A binder at this site on a DUF3887 domain-containing protein from Deinococcus wulumuqiensis faces a mixed chemical problem. A helix sets acidic side chains beside a small hydrophobic patch, while nearby loops offer charges and backbone groups, whose hydrogen bonds demand precise geometry. Every structure and binding outcome described here is computed rather than measured.

The target sequence is: MAGLALAGCAPRASQTQAALPVTPLGEPEYRALIAPFSEDLQALGVQVERASVYRYTGTAPDAFAQATREFYQRYPGFCPLQGGFFAAENRPVFLTLAARGTEIRGFVYDQAERPRLPFAYFEGRSRETLGPAVCPPREGR

The starting binder, a 113-residue nanobody, is: QVQLQESGGGLVQPGGSLRLSCAASGTLVRDNVLGWYRQAPGKERELVASIGLRGSTIYAESVEGRFTISRDNVKNTLYLQMNSLKPEDTAMYYCRDVLTGSWGQGTQVTVSS

Modelled complex:
């Protein structure tokens, strides 16, 4: 018998980079975060397939910026959609979208009680192509 | 700056038709995902129809088969053809550039029972 062969999976971006201190949350918290955006996601033809939902448990005053940076580090081949953010009517909940062809990646974050607010990353697909099949690398930046 | 101007609303009898227009400036309708939304008194705003970057369309179940969204890239205008109107279609109708989040001012559609 050959020795143990582990799949070459990279750890989640939040765990291998400057990972945020978080507590995982569940589907009810996800539904509450995303509900204000359901009509716009429908308009874009986006179906969410997976989500990871967290509450930030640290004390950094820039937790939103850190979560935003982690989002782009988690999905390096995706292009941000132009003007792809929305605010909920009753509180400052923010949705950011990025795309690679029909693949969609999303970040939703509640800014009302920073820095200990719930946020989510989600993965899905759109009916139409919303971004290029290959997002140019940002290395030249 | 994106500006959206709706027109074409009015009073119509049940079974009648209206065509709404949304003239856009500061953006091109062909380069955006555009939608018609509506809000009836006491209700939340809801999606009625959208047209995507490649021209595919999405309709709310309540209007499918009766309403048609379209765009004219030369006139830079979004349209909503509304046929077989029902009292339940009475609402303020809004044009939205979904990618930028911009809204028009709305146009009232009233279907008398």
């Amino acid at each position: 018998m050959a020795g143990l062969a582990l799949a070459g999976c990279a750890p989640r971006a939040s765990q291998t980079q400057a990972a945020l201190p978080v507590t995982p949350l569940g589907e009810p918290e996800y539904r509450a975060l995303i509900a204000p955006f359901s009509e716009d996601l429908q308009a874009l033809g986006v179906q969410v397939e997976r989500a990871s939902v967290y509450r930030y448990t640290g004390t950094a005053p820039d937790a939103f910026a850190q979560a935003t940076r982690e989002f782009y580090q988690r999905y390096p081949g995706f292009c941000p959609l132009q003007g792809g953010f929305f605010a909920a009517e009753n509180r400052p909940v923010f949705l950011t979208l990025a795309a690679r062809g029909t693949e969609i990646r999303g970040f939703v974050y509640d800014q009302a009680e920073r820095p200990r607010l719930p946020f989510a990353y989600f993965e899905g697909r759109s009916r139409e192509t919303l971004g290029p099949a290959v997002c140019p690398p940002r290395e030249g930046r | 700056q994106v500006q959206l101007q709706e027109s074409g609303g009015g009073l119509v009898q049940p079974g009648g038709s209206l065509r709404l227009s949304c003239a856009a400036s500061g953006t091109l309708v062909r380069d955006n995902v555009l939608g018609w939304y509506r809000q009836a008194p006491g209700k939340e705003r809801e999606l009625v129809a959208s047209i995507g970057l490649r021209g595919s369309t999405i309709y709310a179940e309540s209007v499918e088969g009766r309403f048609t969204i379209s765009r004219d890239n030369v006139k830079n205008t979004l349209y909503l053809q509304m046929n077989s109107l029902k009292p339940e279609d009475t609402a303020m109708y809004y044009c939205r550039d979904v990618l930028t989040g911009s809204w028009g001012q709305g146009t009232q559609v009233t279907v008398s029972s």

Numbering is sequential along each chain, with no antibody scheme. The nanobody initially covers the target helix with V33, Y37, L47, S50, V98 and L99, and its R96 forms a salt bridge with target D40. Its second binding loop, CDR2, meets target R127 and E128 largely through backbone hydrogen bonds. Each mutant is built on the running best and compared with it.

The first mutant combines L53R and L99Q, and the result is a large predicted loss. Binder L53 originally rests against target L130, and L99, in the CDR3 loop, against target L44. The mutant has no reliable placement on the target. Trading two greasy side chains for polar ones plausibly removes hydrophobic contact, though their effects cannot be separated.

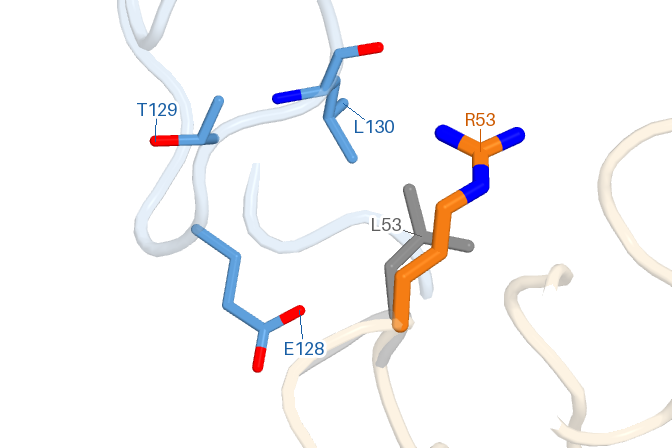
L53R is overlaid on the earlier pose near target E128, T129 and L130, with the old side chain gray, the new one orange and target residues blue. Throughout, dashed lines are the polar contacts of just the one model drawn; the text goes by what most predictions agree on, which may be fewer bonds.

With D31N and R54Q, the modelled interaction gets stronger. Binder position 31 makes no steady contact before or after. Q54 keeps the arginine's contacts with target E128 and adds a hydrogen bond to the backbone of target T129. A neutral amide suits backbone bonding and may explain the gain, although D31N could contribute indirectly. Both mutations enter the running best.

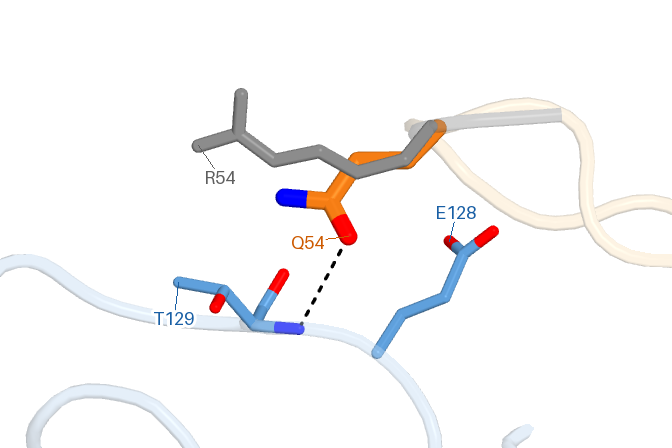
R54Q is shown beside target E128 and T129.

Pairing G55P with L99W makes the modelled interaction much weaker. In the running best, the G55 backbone bonds to target E128, while L99 touches target L44 and shares a backbone hydrogen bond with target G84. No dependable pose emerges for the mutant. Proline restricts the backbone and lacks an amide hydrogen, and tryptophan is bulky, so either could disturb the fit.

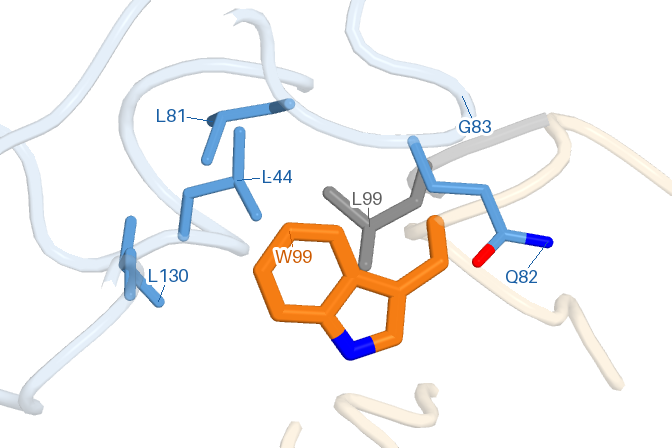
L99W is shown among target L44, L81, Q82, G83 and L130.

S56A, T57I and L99M together bring a large predicted loss. Binder A56 keeps its backbone bond to target E128 but lacks serine's hydroxyl bond. I57 loses the backbone bond to target R127, and M99 only grazes target L44 and the nearby loop. A salt bridge from binder R45 to target E89 also disappears. The cost may be spread over several contacts, and the running best is unchanged.

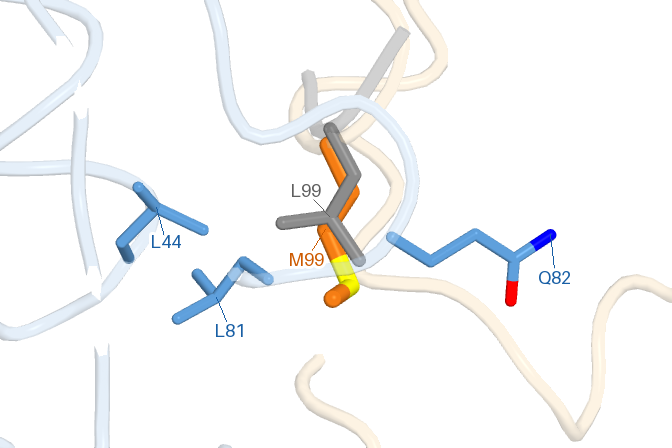
L99M appears with target L44, L81 and Q82.

The next mutant carries G52D and G55P, and its modelled interaction is far weaker. Binder G52 previously brushes target E128, and G55 bonds to it, but the mutant cannot be placed with confidence. Aspartate may repel that glutamate, and replacing both glycines may prevent CDR2 from adopting its shape.

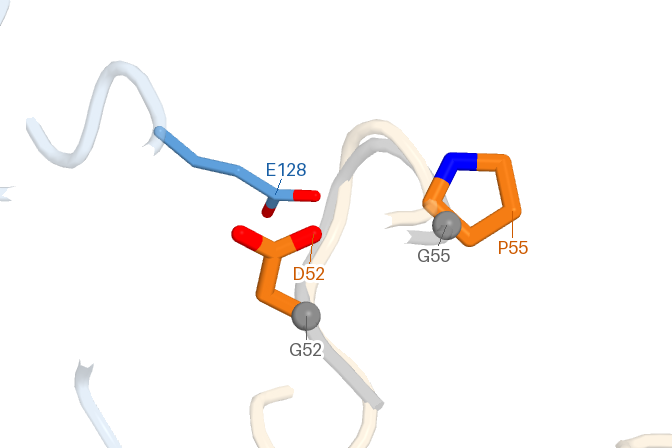
G52D and G55P are overlaid on the earlier pose beside target E128.

For S50H, L53G and S56A, the predicted loss is large. Binder S50 normally sits against target A43 and bonds to its backbone, while L53 and S56 bond to target E128. The mutant's pose is too uncertain to supply new contacts. Histidine may crowd the helix, glycine may loosen the loop, and alanine removes a bonding hydroxyl.

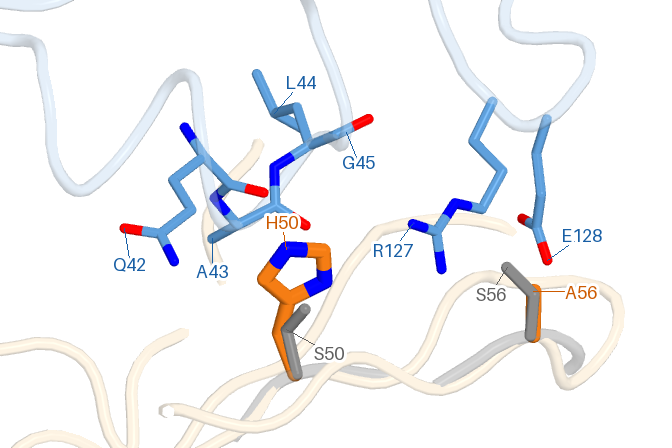
S50H and S56A are overlaid on the earlier pose near target Q42 to G45, R127 and E128.

Combining N32S with I58Y produces a predicted gain. Neither residue at binder position 32 holds a steady contact. Where I58 lies against target R127, Y58 lies against target Q42, whose amide can pack well with an aromatic ring. Target R127 also exchanges its bond to the binder's T57 backbone for one to S56. This rearrangement is a plausible source of the gain, but I58Y is not tested alone. Both mutations are carried forward.

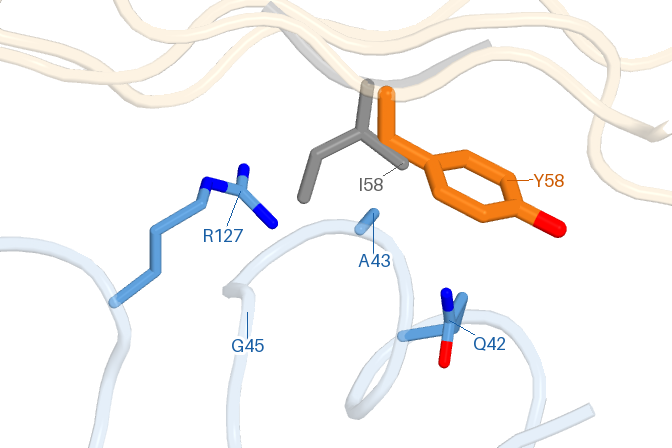
I58Y is shown with target Q42, A43, G45 and R127.

R30S, Q54L and T100D leave the modelled interaction much weaker. The nanobody adopts a different pose, in which L54 skims target L81 and Q82 in place of glutamine's contacts with target E128 and T129. Binder position 100, previously without a steady partner, now grazes target R69, and position 30 still has none. Leucine's inability to make a side-chain hydrogen bond may contribute to the shift. None of these mutations is kept.

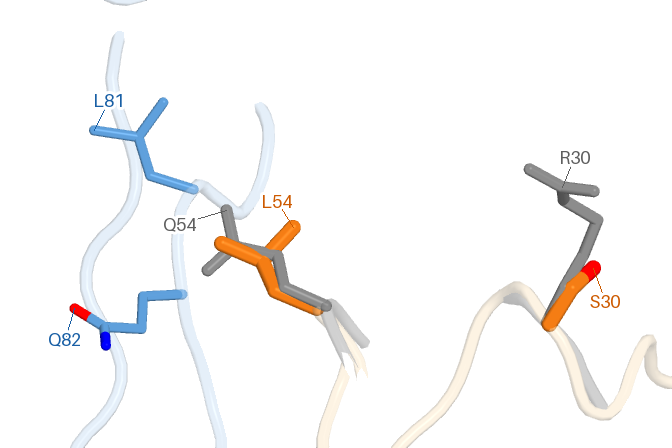
Q54L and R30S are shown with target L81 and Q82, with the old binder overlaid on the new pose.

A large predicted loss follows G52D, T57Y and Y58N. Beforehand, binder G52 and T57 lightly touch target E128 and R127, respectively, and Y58 rests on target Q42. Afterwards there is no trustworthy pose. Removing the ring at 58 or again placing an acid near target E128 could be responsible, as could the added bulk at 57.

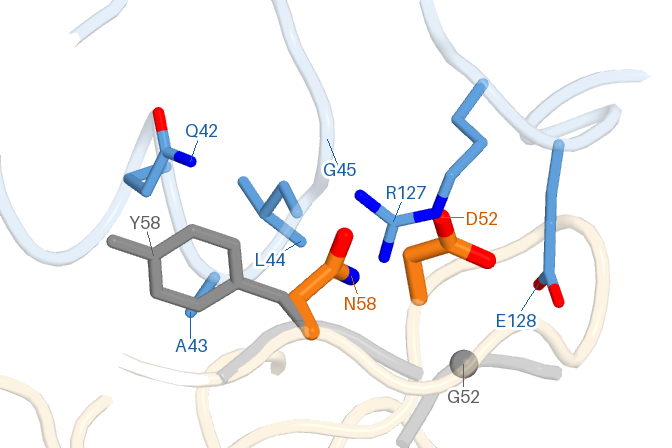
Y58N and G52D are overlaid on the earlier pose near target Q42 to G45, R127 and E128.

With G55V and L99F, the modelled interaction becomes far weaker. Yet binder V55 retains the backbone bond to target E128, and F99, like leucine, contacts target L44. Binder V98 loses its contact with target A43, but the contacts alone do not explain so large a change.

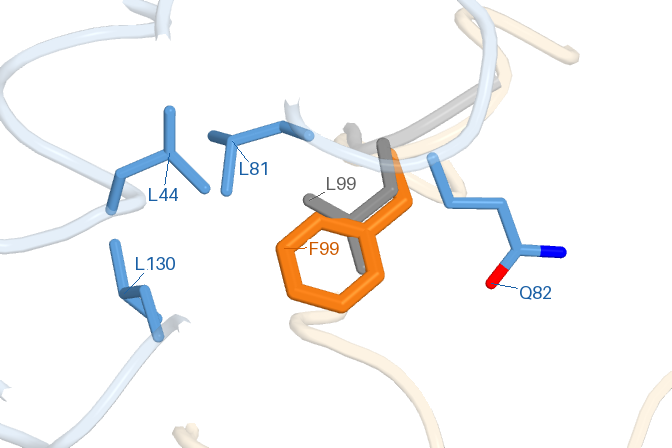
L99F is shown among target L44, L81, Q82 and L130.

The mutant bearing R30S, T100S and G101K shows a predicted gain. Binder positions 30 and 100 have no steady contacts in either form. G101 has none either, but K101 hydrogen-bonds to the backbone of target G83 and F85 and lies against target F86. Lysine seems suited here, since its amine can donate to carbonyls while its hydrocarbon stem covers a ring. Binder L99 also gains contact with target G83, while V98 loses target A43, suggesting that contact is dispensable. All three mutations join the running best, with their individual contributions unresolved.

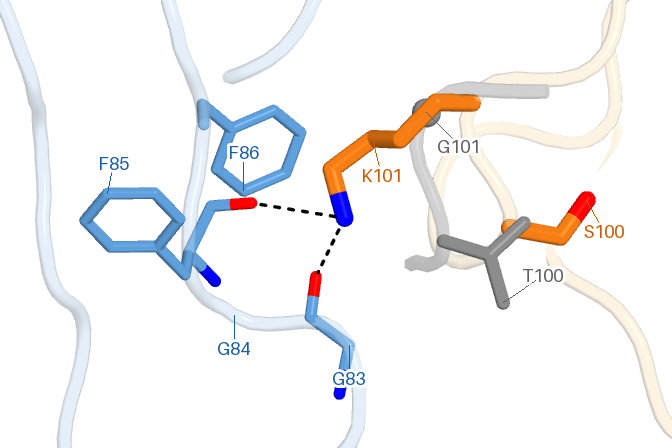
G101K and T100S are shown with target G83, G84, F85 and F86.

Introducing S56P and L99F makes the modelled interaction weaker. Binder P56 still touches target E128 but loses serine's hydrogen bonds to target R127 and E128, and neighbouring G55 loses its backbone bond too. F99 keeps contact with target L44 but not G83. Proline probably disrupts the loop's bonding, although phenylalanine may share the cost.

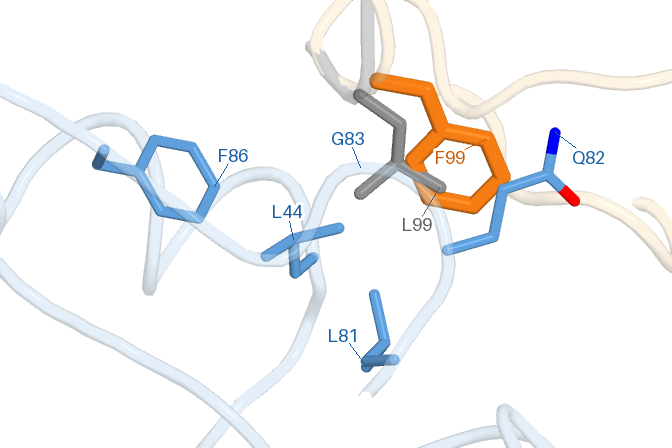
L99F appears beside target L44, L81, Q82, G83 and F86.

S50F with Y58R gives a large predicted loss. The running best has S50 against target A43 and Y58 against target Q42, whereas the mutant settles into no convincing pose. Phenylalanine cannot replace the serine's side-chain hydrogen bond and may be too big, while arginine substitutes a flexible, charged chain for a ring.

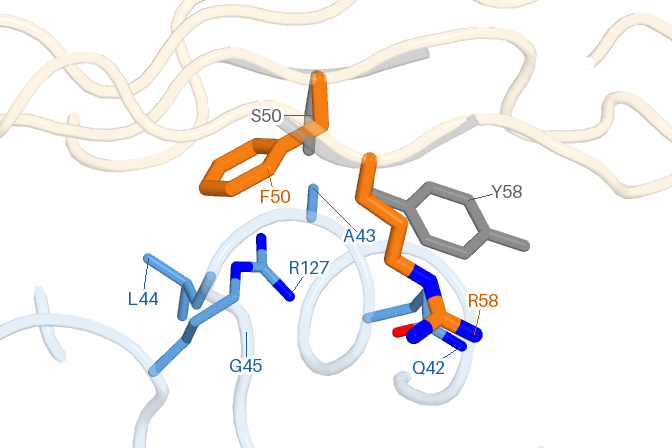
S50F and Y58R are overlaid on the earlier pose near target Q42 to G45 and R127.

After G52T and G55D, the modelled interaction is much weaker. Binder T52 touches target E128 more fully than glycine does, but D55 loses the backbone bond and has no steady contact. The bond from Q54 to target T129 and the backbone bond from S56 to target E128 also vanish. Charge repulsion or an altered loop shape could account for this spreading disruption.

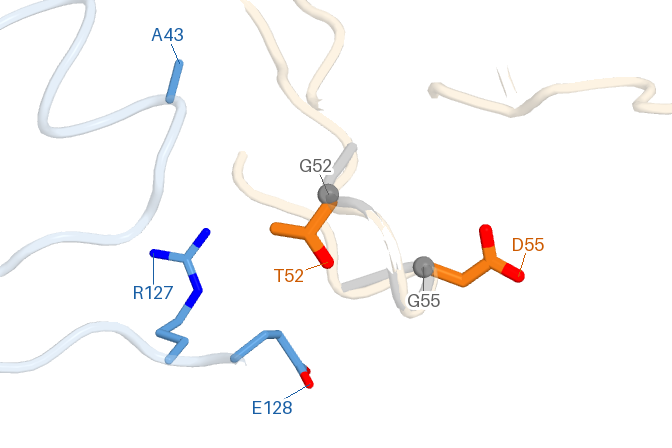
G52T and G55D are shown with target A43, R127 and E128.

Two tyrosine mutations, S50Y and S56Y, yield a large predicted loss. Binder S50 bonds to target A43 and S56 to target R127 and E128, but their replacements cannot be positioned reliably. Tyrosine carries its hydroxyl much farther from the backbone, so it probably cannot reproduce these close bonds.

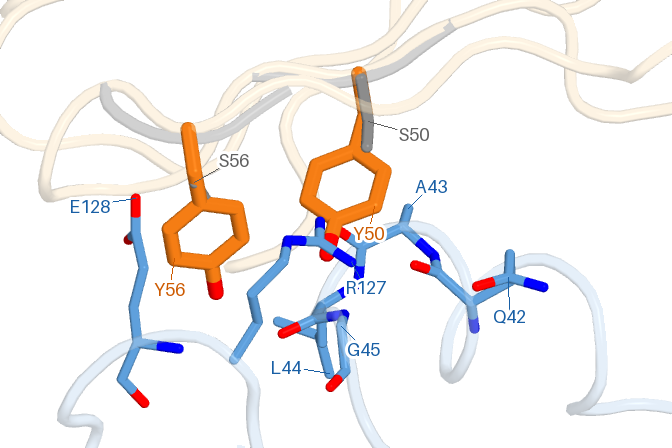
S56Y and S50Y are overlaid on the earlier pose near target Q42 to G45, R127 and E128.

The overall best design carries R30S, D31N, N32S, R54Q, I58Y, T100S and G101K. It represents a large predicted gain over the start, and its interface is modelled with confidence.

Its sequence is: QVQLQESGGGLVQPGGSLRLSCAASGTLVSNSVLGWYRQAPGKERELVASIGLQGSTYYAESVEGRFTISRDNVKNTLYLQMNSLKPEDTAMYYCRDVLSKSWGQGTQVTVSS

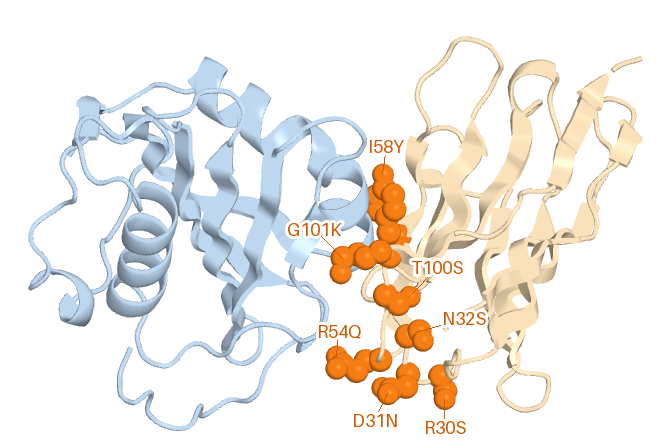
The final complex shows the target in pale blue and the binder in pale orange, with side chains that differ from the start as orange spheres.

The predictions favor a binder that engages three parts of this target. At the helix, binder Y37 and R96 provide polar partners for target D40, L47 covers target E39, Q42 and A43, and aliphatic V33, V98 and L99 surround target L44. Of these, only L99 is varied here. A small hydrogen-bonding serine at binder position 50 and a tyrosine at 58 complete that face. Along target R127 to T129, the favored CDR2 has glycines at 52 and 55, glutamine at 54 and serine at 56, preserving a network of backbone and side-chain bonds. At target G83 to F86, a long hydrogen-bond donor, lysine at binder position 101, extends the interface.

Because the mutations always come in groups, the cautions are inferences. The predictions favor avoiding bulky rings at binder positions 50 and 56, replacement of the glycines at 52 and 55, acids near target E128, proline within the CDR2 bonding network, and substitutes for leucine at binder position 99.